The target is an SH3 domain-containing protein from Leptospira, and the sequence used here may be just one domain of it.

Target sequence: MFVQTISQIRSNANQILKLFSLILLCLNPMNTFAFKDKSECERFHSGTFIFNSSFGEVIIVRNKSEDISYRVYPKSFVRSSVKWISPCVAEFKAIEINDDIFSPEFRKMLMNGSSKLYITETFSDGYSYKITEESSSKVNYGKVKFYTGSLPAK

The starting design is a helical minibinder of 91 residues: MSEEEERRRRLEYAKKLVKQVKKVVADEEVDEMEARMLQEFMRALLKEFGVDKEVLEEIRSPPPRKRKKVLEVLGKEVARKLRRLIEEAEE

Here is the predicted structure of the unmutated complex.
């Protein structure tokens, strides 16, 4: 009885040491899962991209402070201010929308609040993303690629 | 972008919207935001096809319980007008 109790204590100490080692590993690389190399995401802070939505193709023109999303059909655009909170995270606020295409109610919905873009994975020719909206619990995922074609006519 | 390229992309976008409407109409569980966006895009298509502004106002904001039916009607109208454009592109 006494010998078996000692053996059980020794086994538990080994498990505790393994758990302690796992905790230390988690502490050291705690944010590694969400962390991206700054230089990889910064490639996408400006440029021209194409996104295939369920509602058709969107051509994105981005610079340091603005993002303009064009739809060829229905012919429209949304211009947004862009603020990069970190290399891979940006906040967008719509500042201008064609007013003749959509209802006033729909335009108001698009102009309300802000959205956050999270670059979740990078590739040589584009990135994957997650977008969250301030006024909605819905999360949208997607992928964009660099676009080298012509922009829509004005 | 050339006028012909813009017309081709417009045709492709219109086809995708009609396909998406069919999917939403067939779905028993309707995402209200998706249905609202589709309704807005279909209304914009009809406006570009030259439908009167007064007609567009009549179909602009149905109550939520009628949104799926309105979307189906809009989808059929756009599909009918698109058929002519598709036939012209194939000749």
């Amino acid at each position: 009885m006494f010998v078996q109790t000692i053996s059980q204590i020794r086994s538990n100490a080994n498990q505790i040491l393994k758990l302690f080692s796992l905790i230390l590993l988690c502490l050291n690389p705690m944010n590694t899962f969400a962390f991206k190399d700054k230089s990889e995401c910064e490639r996408f802070h400006s440029g021209t991209f194409i996104f295939n939505s369920s509602f058709g193709e969107v051509i994105i023109v981005r610079n340091k402070s603005e993002d303009i999303s064009y739809r060829v059909y229905p012919k429209s655009f949304v211009r947004s201010s862009v603020k990069w909170i970190s290399p891979c995270v940006a906040e967008f606020k719509a500042i201008e929308i064609n007013d003749d295409i959509f209802s006033p109610e729909f335009r108001k919905m698009l102009m309300n609040g802000s959205s956050k873009l999270y670059i979740t994975e990078t590739f040589s020719d584009g990135y994957s993303y997650k977008i969250t909206e301030e006024s909605s619990s819905k999360v949208n995922y997607g992928k964009v690629k660099f676009y080298t074609g012509s922009l829509p006519a004005k | 972008m050339s006028e012909e390229e813009e017309r081709r992309r417009r045709l492709e976008y219109a086809k995708k919207l009609v396909k998406q409407v069919k999917k939403v109409v067939a779905d028993e569980e309707v995402d209200e935001m998706e249905a609202r966006m589709l309704q807005e895009f279909m209304r914009a298509l009809l406006k570009e096809f030259g439908v009167d502004k007064e007609v567009l106002e009549e179909i602009r904001s149905p109550p939520p319980r009628k949104r799926k039916k309105v979307l189906e009607v809009l989808g059929k109208e756009v599909a009918r007008k698109l058929r002519r454009l598709i036939e012209e592109a194939e000749e």

The site on the target combines aromatic loop residues (F55, Y73, F102), the strand residue R71, and a stretch from D100 through S103 into a helix bearing E105, F106 and M109. The binder meets it mainly with its first two helices. Every structure and outcome here is computed, and none is measured. Each variant is compared with the parent sequence, meaning the best design up to that point.

## Position 16

We begin with K to L at position 16, in the binder's first helix, where the lysine only grazes the target's S54 and G56. Does this make the association less stable?

No, predicted stability is about the same, and the parent sequence stays. The leucine just brushes G56, while the binder's L17 loses contact with the target's F55 and its S61 loses a hydrogen bond to E105. Probably neither side chain at 16 touches enough to matter.

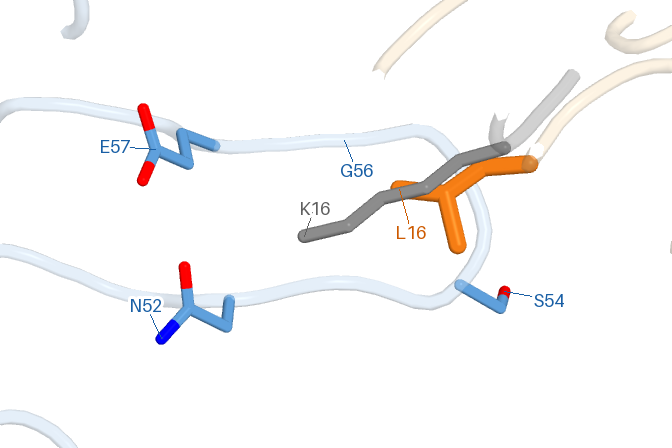
K to L at position 16 near the target's S54 and G56, with the old side chain gray, the new one orange and target residues blue. Dashes in these pictures mark polar contacts in a single prediction; the text goes by what most predictions agree on, which may be fewer bonds.

## Position 41

The binder's F41, in the second helix, packs against the target's F55, R71, P74 and F102. Briefly, what does F to W at position 41 do to binding?

It is predicted to impair it, so the mutation is dropped. No reliable pose emerges, leaving no new contacts to inspect. Tryptophan's double ring may be too bulky for the space among these residues.

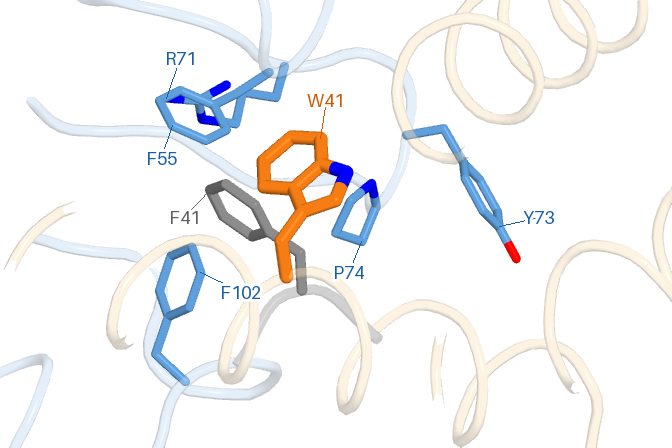
F to W at position 41, with the target's F55, R71, Y73, P74 and F102.

## Position 41 again

Take the same phenylalanine, with the same four neighbours. Does F to H at position 41 leave the binder binding better or worse than the parent sequence?

Better, by prediction, and this variant becomes the parent sequence. The pose shifts, and the histidine packs on the target's F55 and R71. The binder's R9 gains contact with Y73, while its L45 and E48 stop packing there and its E6 loses a salt bridge to the target's K75. A smaller, more polar ring may sit more easily beside an arginine, though the shift makes the cause hard to isolate.

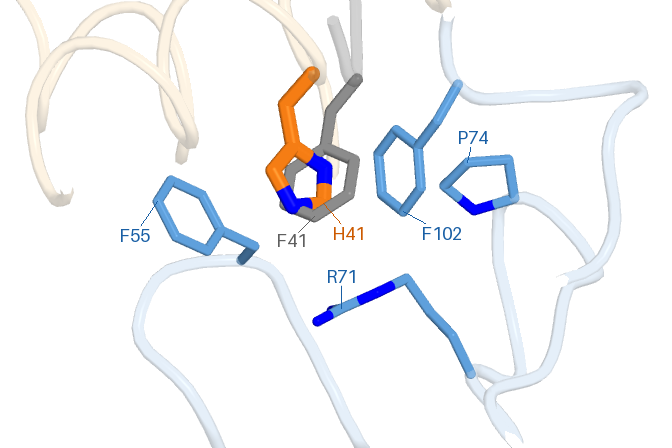
F to H at position 41, with the target's F55, R71, P74 and F102.

## Position 10

In the first helix, the binder's R10 lies against the target's Y73. Tighter or looser binding after R to I at position 10?

Looser, in the prediction, so arginine stays. Isoleucine still packs on Y73, so the contacts alone do not explain the loss. Perhaps a tyrosine is better served by arginine's long, charged side chain, which can also donate hydrogen bonds.

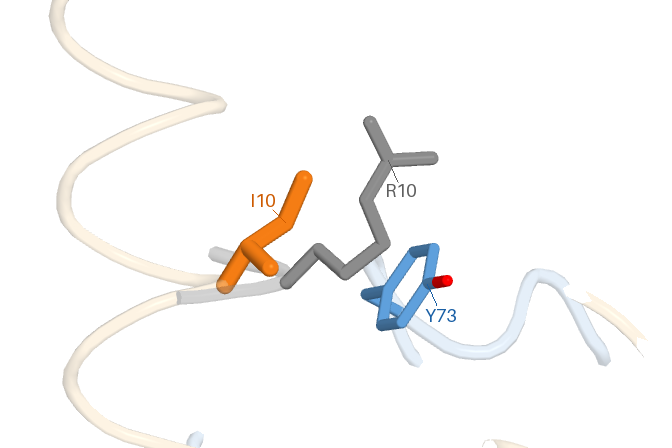
R to I at position 10 beside the target's Y73, with the old binder laid onto the new pose.

## Position 60

The binder's R60, in a loop, packs against the target's E105 and forms a salt bridge with it. How would R to D at position 60 change the interaction?

It likely wouldn't: predicted binding is about level, and the parent sequence is kept. The aspartate makes no lasting contact, while the binder's R36 gains a hydrogen bond to the target's S103. The salt bridge may be worth little, as is common where water competes, or the new bond may offset its loss.

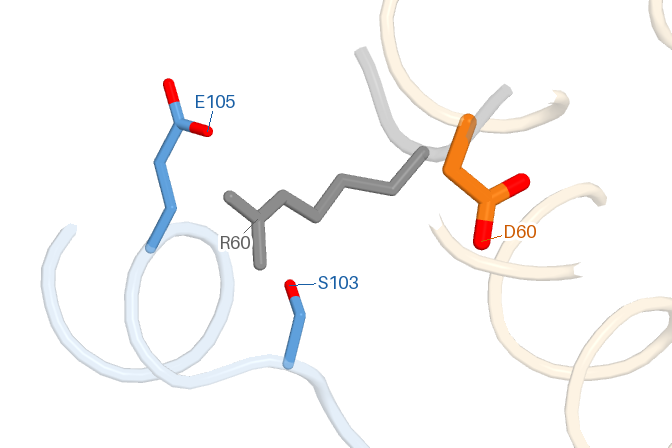
R to D at position 60, with the target's S103 and E105.

## Back to position 41

The binder's H41 rests on the target's F55 and R71. Does H to Y at position 41 affect how it binds?

It seems to: predicted binding weakens, and histidine stays. The variant has no dependable pose. Tyrosine and tryptophan are both larger than the rings that work here, which suggests a size limit.

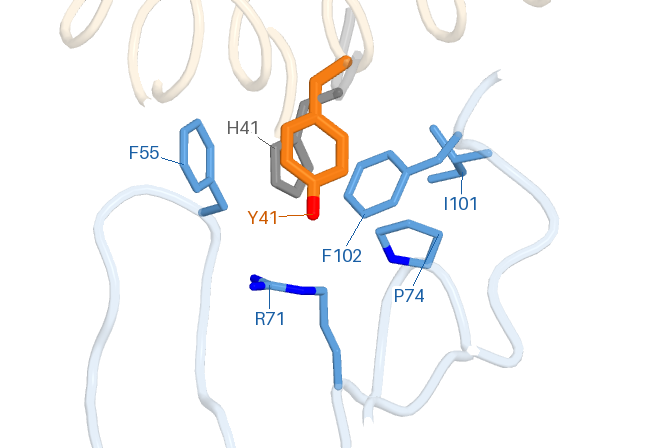
H to Y at position 41, with the target's F55, R71, P74, I101 and F102.

## Position 40

Next door, the binder's E40 packs on the target's F102 and F106 and hydrogen bonds to both the backbone and side chain of S103. Does E to R at position 40 make the association less stable?

Yes, it is predicted to be less stable, and the mutation is discarded. The binder's placement becomes uncertain. A carboxylate can accept hydrogen bonds from a backbone amide and a serine hydroxyl, whereas arginine's side chain is a donor, so it probably cannot replace that grip.

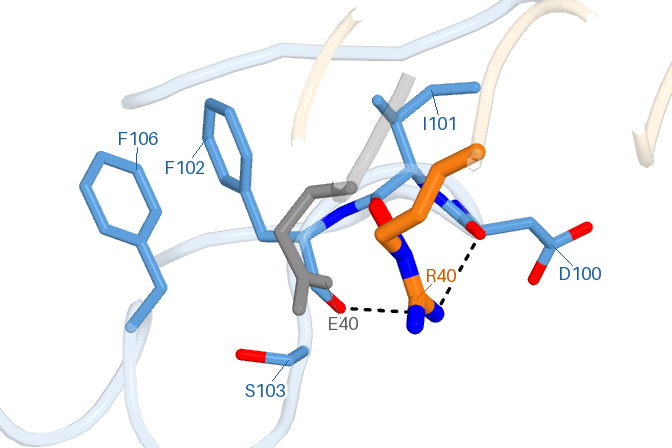
E to R at position 40, with the target's D100, I101, F102, S103 and F106.

## Position 33

Near the start of the second helix, the binder's M33 touches the target's F106 and M109. In brief, what does M to F at position 33 mean for binding?

It improves it in the model, giving a new parent sequence. The phenylalanine packs on the target's M109, L110, E133, S135 and S136. Elsewhere, the binder's D27 forms a salt bridge with K138, its D31 meets S136, and its K16 packs on G56. The broad ring appears to bridge the target's helix and a neighbouring loop, extending the interface.

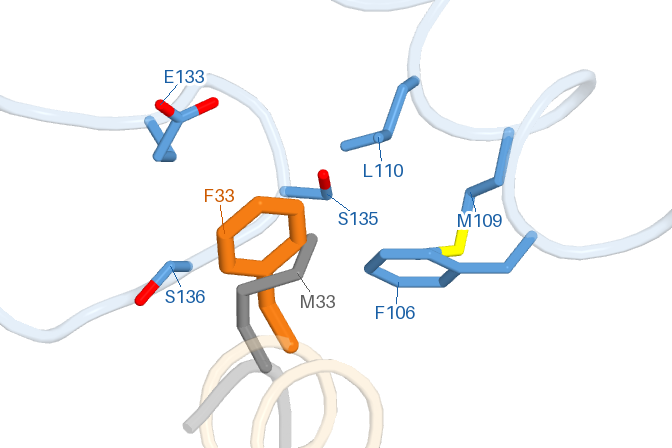
M to F at position 33, with the target's F106, M109, L110, E133, S135 and S136.

## Position 6

Early in the first helix, the binder's E6 makes only glancing contact with the target's Y73. Is binding better or worse with E to D at position 6?

It is computed to be worse, so glutamate stays. The aspartate has no steady contact. The binder's E34 gains a salt bridge to the target's K138, but its K16 and Q20 leave F55 and its H41 leaves F102. Aspartate is less suited to helices and might unsettle this one, loosening the packing further along.

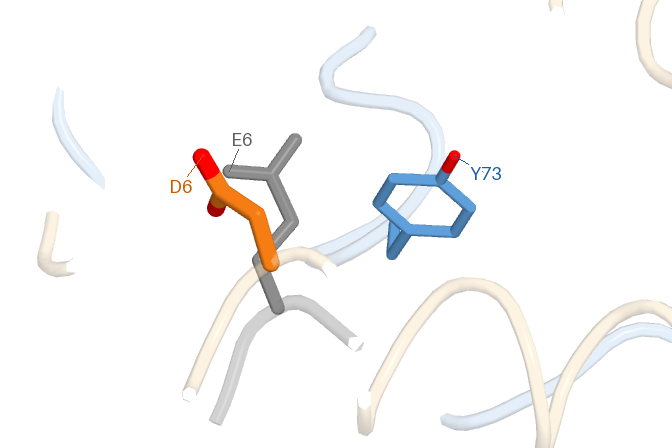
E to D at position 6, with the target's Y73.

## Positions 40 and 41

This variant combines E to L at position 40 with H to L at position 41. The glutamate hydrogen bonds to the target's S103 and packs on F102 and F106, and the histidine touches F55, R71 and F102. Tighter or looser?

Far looser, by prediction, and neither mutation is kept. No convincing pose is found. Leucine's side chain cannot hydrogen bond to S103 and offers no ring at 41, but we cannot divide the loss between the two mutations.

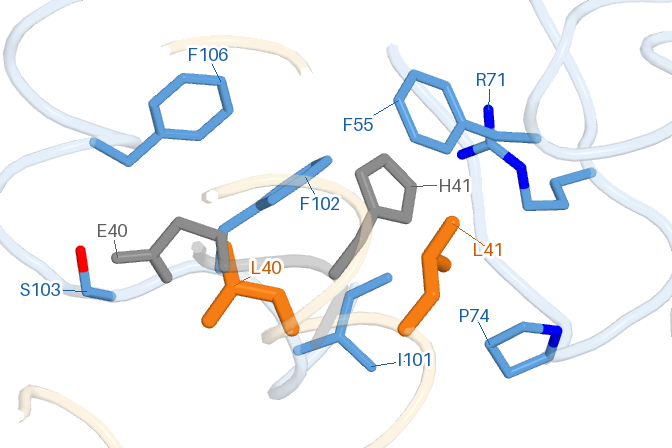
E to L at position 40 and H to L at position 41, with the target's F55, R71, F102, S103 and F106.

## Position 40 again

The binder's E40 still holds the target's S103 and touches F102 and F106. How would E to D at position 40 change the interaction?

It is expected to strengthen it, and the variant becomes the parent sequence. Aspartate keeps the hydrogen bonds to S103 and packs on I101, F102 and S103. The binder's F33 also gains contact with F106, and its R36 with M109. Unlike arginine or leucine, aspartate preserves the carboxylate, and its shorter reach may let the helix settle closer.

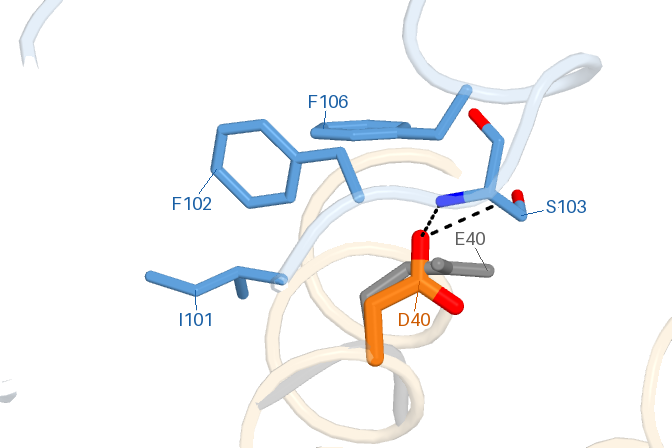
E to D at position 40 beside the target's I101, F102, S103 and F106, with the old binder laid onto the new pose.

## Position 28

The binder's E28, in the loop between its first two helices, has no lasting contact with the target. Does E to W at position 28 affect binding?

It seems to: predicted binding weakens greatly, and the mutation is dropped. Tryptophan finds no steady partner either, and the binder's R10 loses a hydrogen bond to the target's Y73. These contacts do not explain so large a loss.

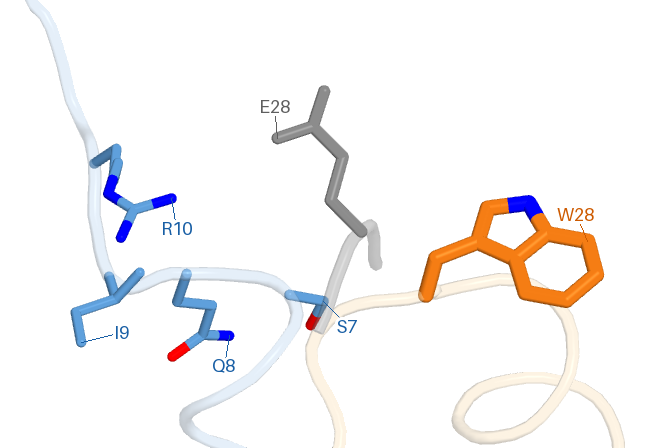
E to W at position 28, with the target's S7, Q8, I9 and R10.

## Position 29

In the same loop, the binder's E29 also lacks a steady partner. Does E to N at position 29 make the association less stable?

Yes, modelled stability falls, so the parent sequence stands. The asparagine barely reaches the target's K138. Removing a negative charge near that lysine could cost some attraction, though this is tentative.

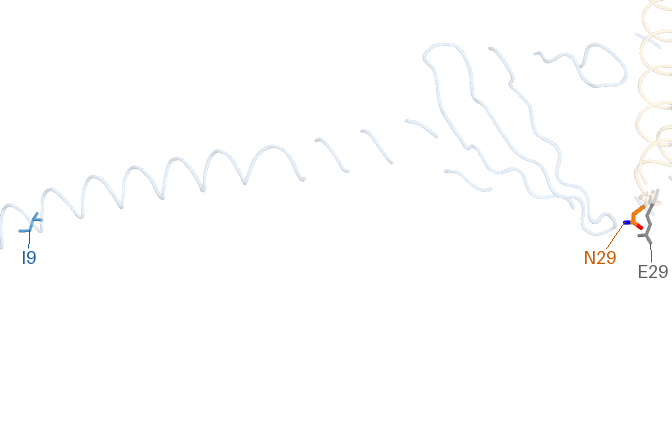
E to N at position 29, with the target's I9.

## Position 68

The binder's K68, in the fourth helix, makes no consistent contact with the target. What does K to D at position 68 do to binding?

Impairs it, severely in the prediction, so lysine stays. The aspartate has no steady contact either, yet the pose shifts. The binder's R10 loses its hydrogen bond to the target's Y73, and its R36 leaves M109. The effect is presumably indirect, perhaps through the binder's own fold or charge.

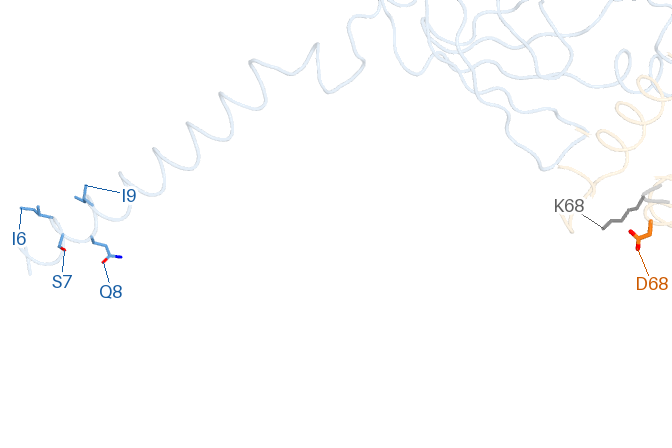
K to D at position 68, with the target's I6, S7, Q8 and I9.

## Positions 9 and 37

Here R to Y at position 9 comes with M to E at position 37. The binder's R9, in the first helix, packs on the target's V72 and Y73, and its M37, in the second, on F55, F102 and F106. Is this variant better or worse than the parent sequence?

Binding is predicted to be better, and both mutations are carried forward. The tyrosine keeps V72 and Y73, while the glutamate keeps F55 and F106 without F102. A ring may pack well at 9, and glutamate's methylene groups can still lie against aromatic residues, but neither mutation can be credited alone.

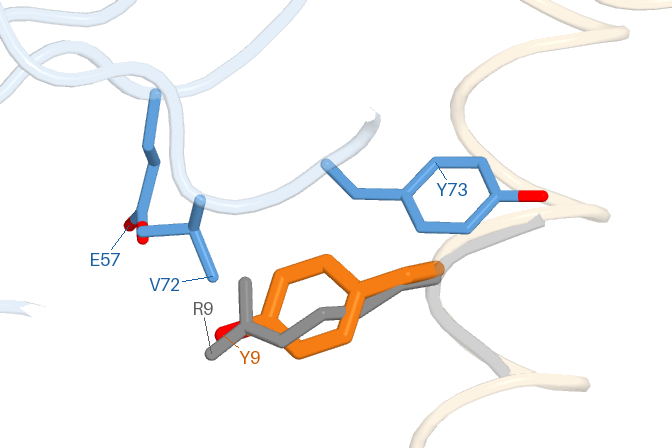
R to Y at position 9, with the target's E57, V72 and Y73.

## Position 33 again

The binder's F33 now touches the target's F106, M109, L110, E133, S135 and S136. Tighter or looser binding after F to L at position 33?

Looser, as modelled, so phenylalanine stays. Leucine keeps the other neighbours but misses L110 and S135, and the binder's D40 loses contact with I101. Like methionine, leucine is hydrophobic but seems to cover less of this patch than the ring does.

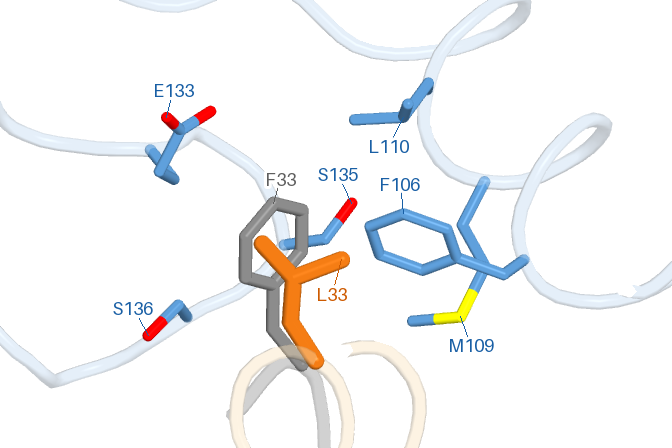
F to L at position 33, with the target's F106, M109, L110, E133, S135 and S136.

## What this target wants

The best design overall carries R to Y at position 9, M to F at 33, M to E at 37, E to D at 40 and F to H at 41. Its predicted binding is far better than the starting design's, and its interface is modelled with confidence.

Final sequence: MSEEEERRYRLEYAKKLVKQVKKVVADEEVDEFEARELQDHMRALLKEFGVDKEVLEEIRSPPPRKRKKVLEVLGKEVARKLRRLIEEAEE

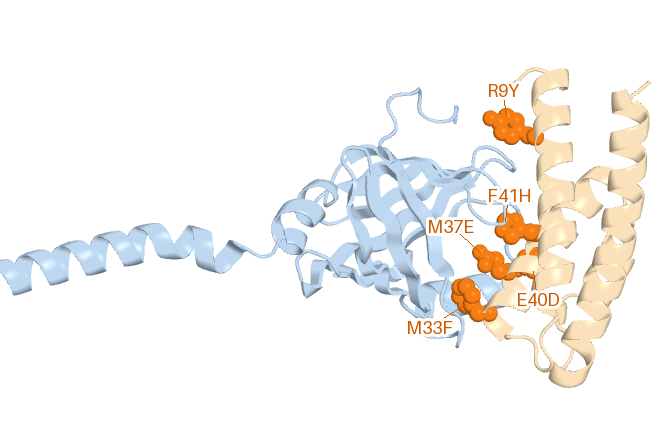
The whole final complex, with the target pale blue, the binder pale orange and the side chains that differ from the start as orange spheres.

The predictions favor an interface carried by the binder's second helix. Position 33 wants a broad aromatic side chain between the target's M109, L110 and the loop around S136. Position 40 wants a carboxylate for the target's S103, preferably aspartate. Position 41 wants a compact ring against the target's F55 and R71, preferably histidine. In the first helix, they favor arginine at 10 and glutamate at 6, both beside the target's Y73. Tyrosine at 9 and glutamate at 37 are supported only as a pair, while 16 and 60 tolerate the mutations tried.

The predictions argue against larger rings at 41, arginine at 40, leucines at 40 and 41 together, and leucine in place of the ring at 33. They also favor keeping the binder's E28, E29 and K68: a residue without a steady target contact is not necessarily free to change.